# Designing a minibinder for a GntR family regulator

The target is a bacterial regulatory protein of the GntR family, from Bacillota.

Target sequence: MFFIDTLSEVPIYTQICNGIIKEIAEGNLKNGDELPSVRQLAKDFGINPMTVNKAYGILKSENIIEIDRRIGSIVYVRCTKKILKT

Starting binder sequence: SSLEEEALKVVKEMAEKFEARDEDEPGIPVELELRGFRFKFYLVGNSIYMEVKLPKSISKKRLRLPKKLMKLIAKAILREFGLKVFSQIFIQ

All structures and binding effects here are model predictions, and experiments might show something different.

## The target's tail and the helix carrying Ala25

The first candidate makes A15S and E19L in the binder's first helix, where Ala15 grazes the target's Leu84 and Glu19 rests against its Lys85. With these mutations, the binder is predicted to be neither tighter nor weaker, so the starting design stays. Ser15 hydrogen-bonds to the backbone of the target's Leu84, and Leu19 touches its Lys81 and Lys85. The new hydrogen bond may simply replace one made with water.

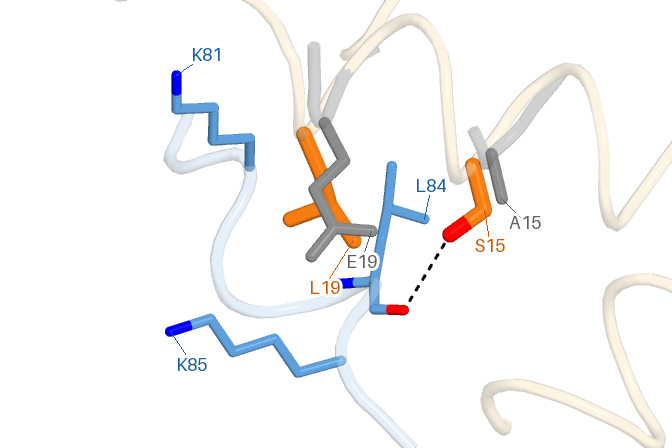
E19L and A15S beside target Lys81, Leu84 and Lys85, with old side chains gray, new ones orange and target residues blue. These views use one predicted model apiece and draw its polar contacts as dashes; the discussion ignores those that don't recur across predictions.

Next come V44R and F81M. The binder's Val44 sits on a strand against the target's Ile21, Ile24 and Ala25, while its Phe81, in the second helix, meets the target's Leu84 and Thr86. Affinity is estimated to be far lower than the starting design's. No reliable bound arrangement emerges. Forcing a long, charged arginine into a hydrophobic patch is a plausible cause, though F81M may contribute.

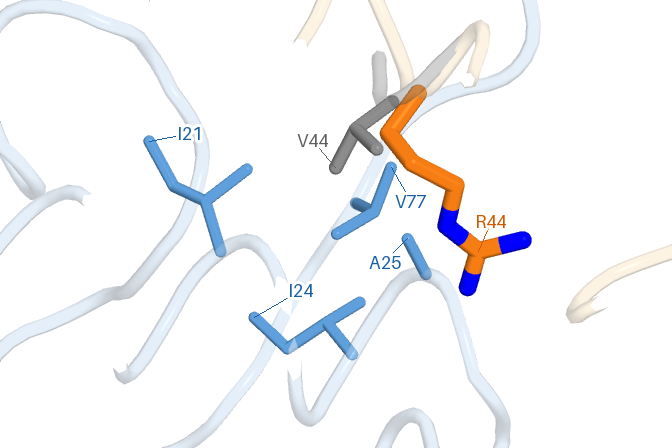
V44R with target Ile21, Ile24, Ala25 and Val77.

A15E and Y42K replace the binder's alanine near target Leu84 and a strand tyrosine lying across target Ala25 and Glu26. The result is likely a much poorer binder than the starting design. Again the complex cannot be placed with confidence. Both mutations put charge beside nonpolar groups, where shedding water is costly, so either could be responsible.

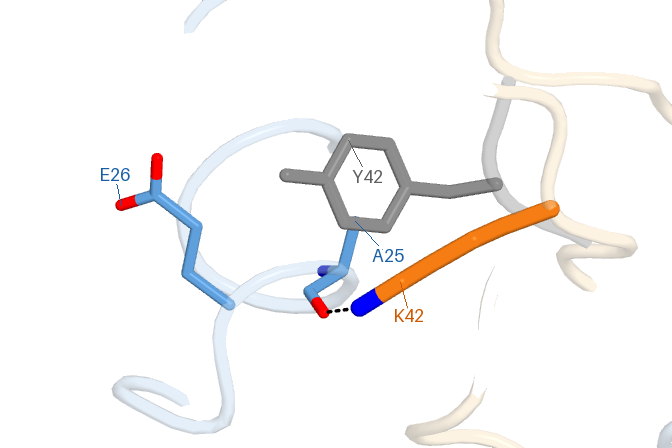
Y42K with target Ala25 and Glu26.

E19D shortens the binder's glutamate at target Lys85, and F81Y adds a hydroxyl to its ring at target Leu84 and Thr86. Once both are introduced, the binder is predicted to be tighter, and this becomes the best design so far. Asp19 now lies against the target's Leu84, and Tyr81 against its Ile83 and Leu84. The binder's Ala15 closes in on Leu84, and its Phe18 switches from Leu84 to Ile83, though a few other contacts loosen. The target's tail seems to settle into a better fit, for which neither mutation alone can be credited.

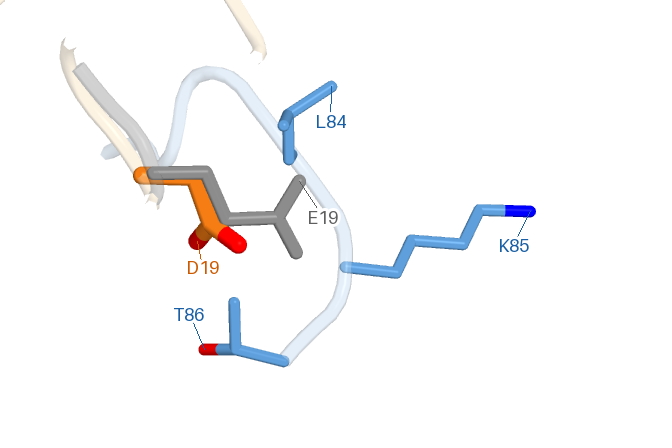
E19D with target Leu84, Lys85 and Thr86.

## The binder's strands and neighboring loops

S47A and F90I alter two strand residues of the binder: Ser47 brushes the target's Ile21, Glu62 and Ile64, and Phe90 leans on its Lys22. This variant's affinity is estimated to be higher, making it the best design so far, with E19D and F81Y carried along. Ala47 only skims the target's Ile64, and Ile90 its Lys22, so added contact does not explain the gain. Removing a hydroxyl from beside isoleucines may help, as may isoleucine's preference for strands.

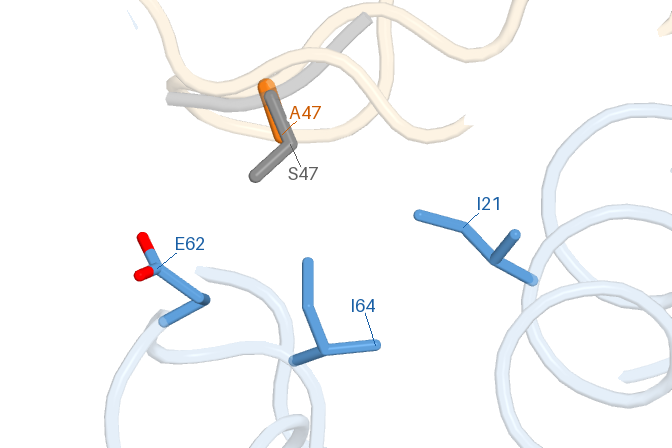
S47A with target Ile21, Glu62 and Ile64.

The next candidate combines L83M, at a binder loop residue touching target Ile83, with Q88N, at a strand residue touching target Asn18. It is likely on par with the best design so far and is not kept. Both replacements retain their partners, and the binder's Arg21 gains a backbone hydrogen bond with the target's Lys82. Similar side chains appear to do similar work here.

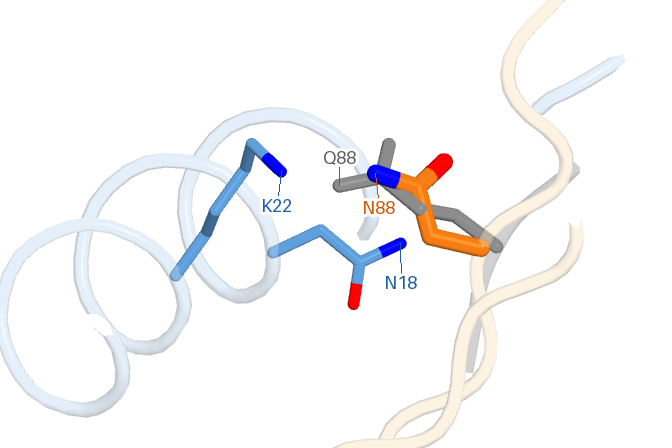
Q88N with target Asn18 and Lys22.

N46D charges a binder loop asparagine that hydrogen-bonds to target Thr80, while I90V trims the residue skimming target Lys22. Together they make a much weaker binder in the prediction. Asp46 loses the bond and only brushes the target's Asn63, Arg78 and Lys81, and Val90 has no lasting contact. Aspartate's side chain cannot donate a hydrogen bond as asparagine's can, which may matter more than the nearby positive charges, although I90V is not ruled out.

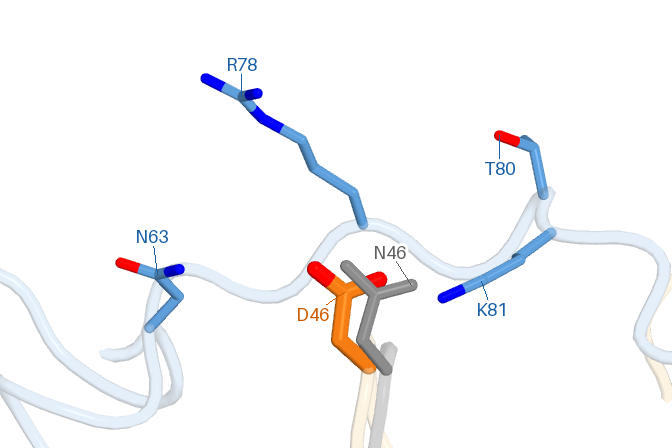
N46D with target Asn63, Arg78, Thr80 and Lys81.

A15L enlarges the binder's alanine, now nestled against target Ile83 and Leu84, and K84R changes its loop lysine beside target Glu62. Estimated affinity is close to that of the best design so far, which stays. Leu15 touches only Leu84, Arg84 still meets Glu62, and the binder's Gly82 gains a backbone hydrogen bond with the target's Lys81. Position 15 seems to accept extra bulk without profiting from it.

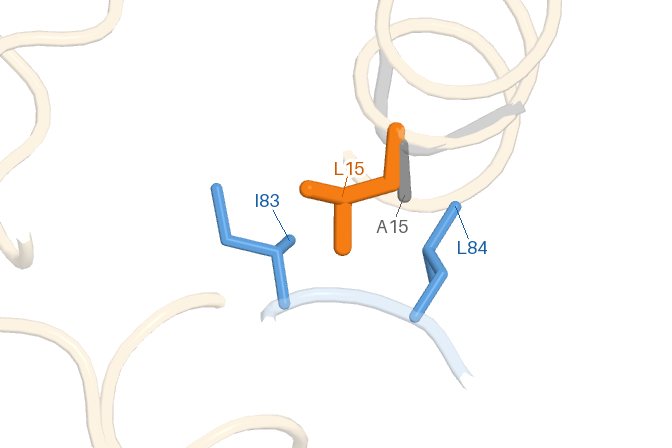
A15L with target Ile83 and Leu84.

## Around the target's Ala25 and Thr80

G27Y replaces a binder loop glycine whose backbone hydrogen-bonds to that of target Ala25, and Y81L removes the ring against target Ile83 and Leu84. This is likely a poorer binder than the best design so far. Tyr27 lies on the target's Glu26 and Gly27 without the backbone bond, Leu81 keeps its partners, and the binder's Tyr49 leaves target Ala25. The loop may need glycine's flexibility, or leucine may cover the tail less well than a ring.

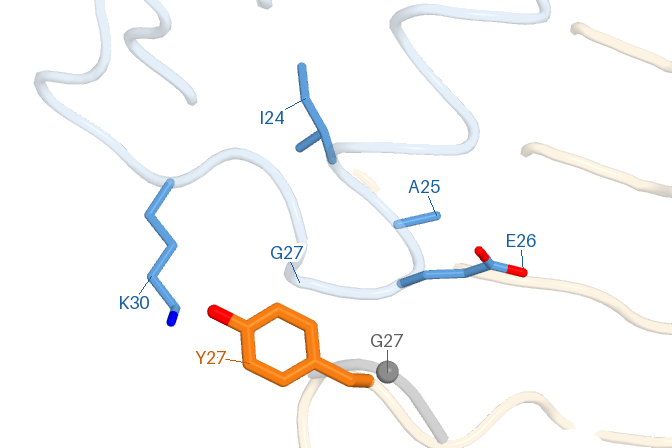
G27Y with target Ile24, Ala25, Glu26, Gly27 and Lys30.

Y42E and L43Q change strand neighbors in the binder: Tyr42 covers target Ala25 and Glu26, and Leu43 just reaches target Ile83. Once they are introduced, predicted binding becomes far weaker. Glu42 keeps only Ala25, and Gln43 hydrogen-bonds to the backbone of target Lys82. The binder shifts, losing the hydrogen bonds from its Gly27 to target Ala25 and its Asn46 to target Thr80. A negative charge beside the target's Ala25 and acidic Glu26 plausibly drives the movement.

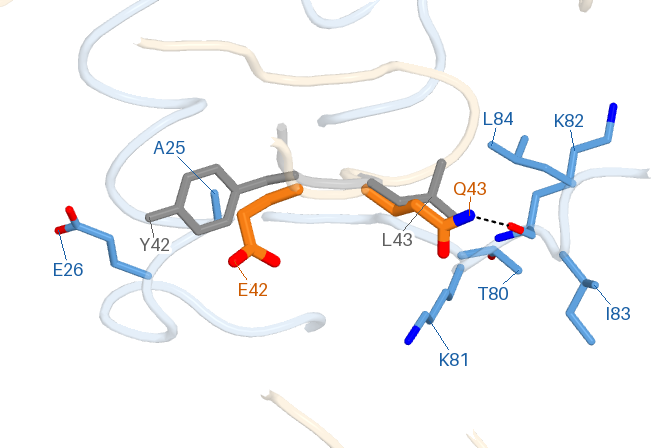
L43Q and Y42E with target Ala25, Glu26 and Thr80 through Leu84.

D19Q lengthens the binder's aspartate, which in the best design so far touches target Ile83 and Leu84 and hydrogen-bonds to their backbone. Alongside it, G45N adds a side chain to a loop glycine grazing target Val77 and Arg78. Affinity is estimated to be much lower. Gln19 bonds to the backbone of target Lys81 instead, while Asn45 bonds to the target's Asn63, Tyr76, Arg78 and Thr80. However, the binder's Val44 leaves target Val77, and its Asn46 loses the Thr80 bond. The new bonds may come at the expense of a better existing fit.

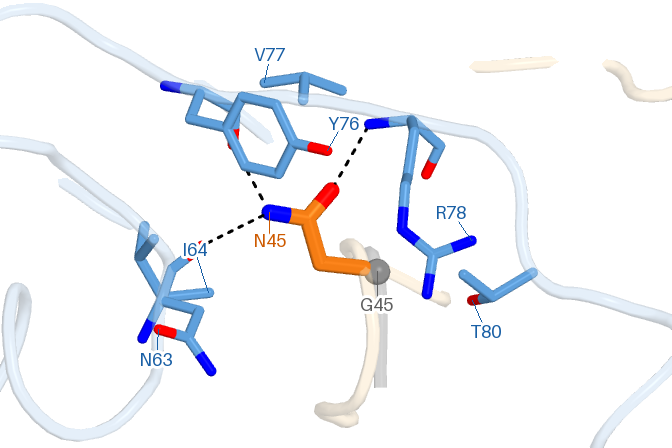
G45N with target Asn63, Ile64, Tyr76, Val77, Arg78 and Thr80.

D19N neutralizes the same binder aspartate at target Ile83 and Leu84, and K67N replaces a helix lysine that just reaches target Glu9. The pair likely leaves binding on par with the best design so far and is not adopted. Asn19 still touches Leu84 and bonds to its backbone, while Asn67 makes no steady contact. Neither charge appears essential, and a short polar side chain seems sufficient at position 19.

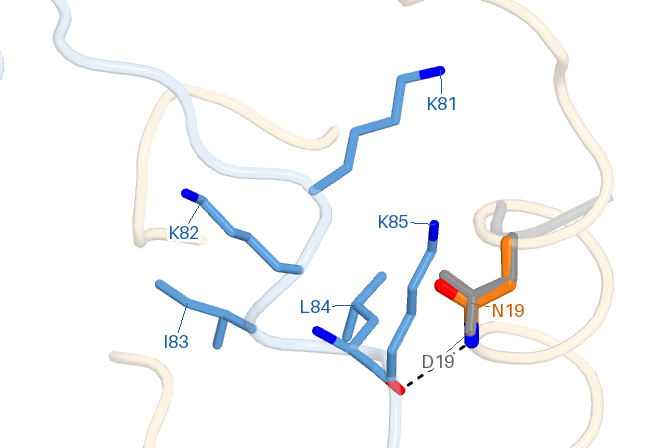
D19N with target Lys81 through Lys85.

Y42V now accompanies L43Q, replacing the binder's ring over target Ala25 and Glu26 and its leucine near target Ile83. The modelled binder is neither tighter nor weaker, so the best design so far stays. Val42 touches Ala25, Gln43 bonds to the backbone of target Lys81, and the binder's Asn46 gains a backbone bond with target Glu62. The binder's Gly27 loses its backbone bond, which is evidently dispensable here. Because this candidate shares L43Q with the Y42E one, that earlier drop points to the glutamate.

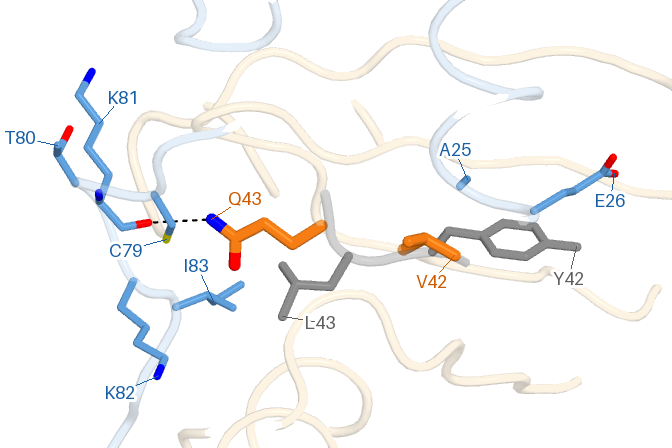
Y42V and L43Q with target Ala25, Glu26 and Cys79 through Ile83.

## The target's lysines and Ile83

R21M changes a binder loop arginine that brushes target Lys82. It comes with E51T, at a strand glutamate that forms a salt bridge with target Lys22 but also lies near the like-charged Glu26. Estimated affinity falls far below that of the best design so far. Neither new residue holds a contact, and the binder's Tyr42, Val44 and Tyr49 each lose a partner. Losing the salt bridge probably outweighs any relief of repulsion, though R21M may share the cost.

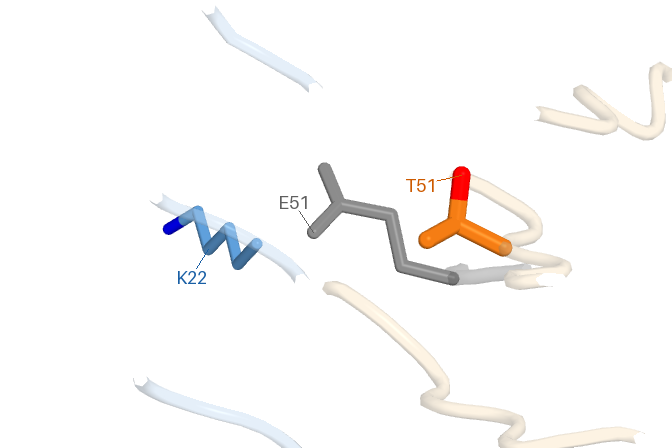
E51T with target Lys22.

R21Q and D24S remove charges from one binder loop, where Arg21 brushes target Lys82 and Asp24 has no steady partner. The likely result is a poorer binder than the best design so far. Neither replacement engages the target, and the binder's Gly27, Tyr42 and Tyr49 lose contacts around target Ala25 and Glu26. Direct contacts at the mutated positions explain little, so the effect may run through the loop's shape.

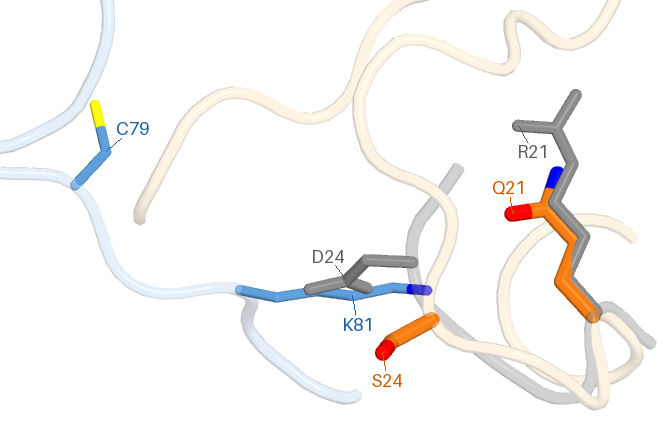
R21Q and D24S with target Cys79 and Lys81.

L43A and L83M change two binder leucines at target Ile83, with Leu43 touching lightly and Leu83 more firmly. Once both are introduced, the binder is predicted to be weaker. Neither new side chain stays in contact, and the binder's Val44 and Tyr49 lose target Val77 and Ala25, respectively. Since L83M and L43Q were each tolerated in other pairs, alanine may be too small at position 43 to support this region.

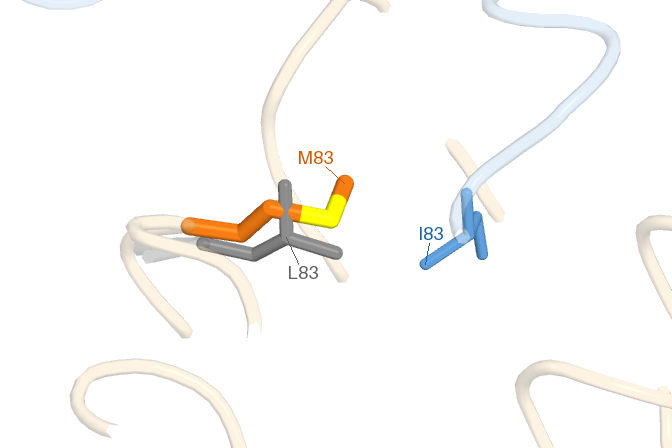
L83M with target Ile83.

## What this target wants from a binder

The best design overall carries E19D, S47A, F81Y and F90I. It is predicted to bind more tightly than the starting design, with a confidently modelled interface.

Final binder sequence: SSLEEEALKVVKEMAEKFDARDEDEPGIPVELELRGFRFKFYLVGNAIYMEVKLPKSISKKRLRLPKKLMKLIAKAILREYGLKVFSQIIIQ

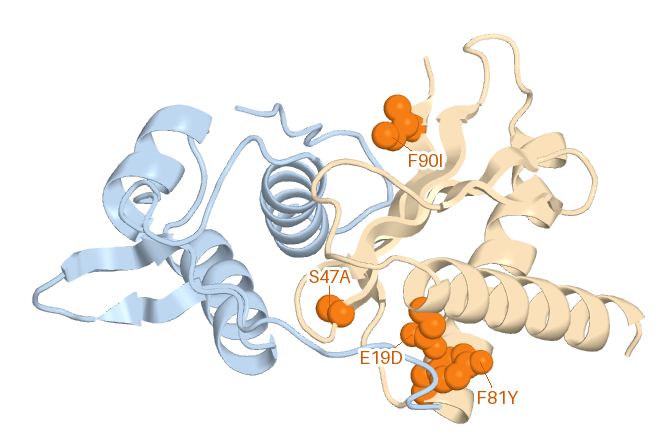
The whole final complex, with the target pale blue, the binder pale orange and side chains that differ from the start as orange spheres.

The predictions favor hydrophobic cover for the target's Ile21 and Ala25, supplied by the binder's Val44 and Tyr49, with an uncharged tyrosine or valine at position 42. The binder's Phe86, never varied, lies against the target's Cys17, Ile21, Ile58, Leu59 and Glu62. For the target's Ile83 and Leu84, they favor binder Ala15, Phe18, Tyr81 and Leu83, with a short aspartate or asparagine at position 19 bonding to the backbone.

They also favor keeping binder Asn46 for target Thr80 and binder Glu51 for target Lys22, along with the pairing of Ala47 and Ile90 in the binder's strands. Mutations to avoid include charges at binder positions 15, 42, 44 and 46, side chains on its Gly27 and Gly45, alanine at 43, and replacement of its Arg21. Most of these warnings rest on paired mutations, so individual effects remain uncertain. Throughout, preserving the overall fit appears to matter more than adding hydrogen bonds.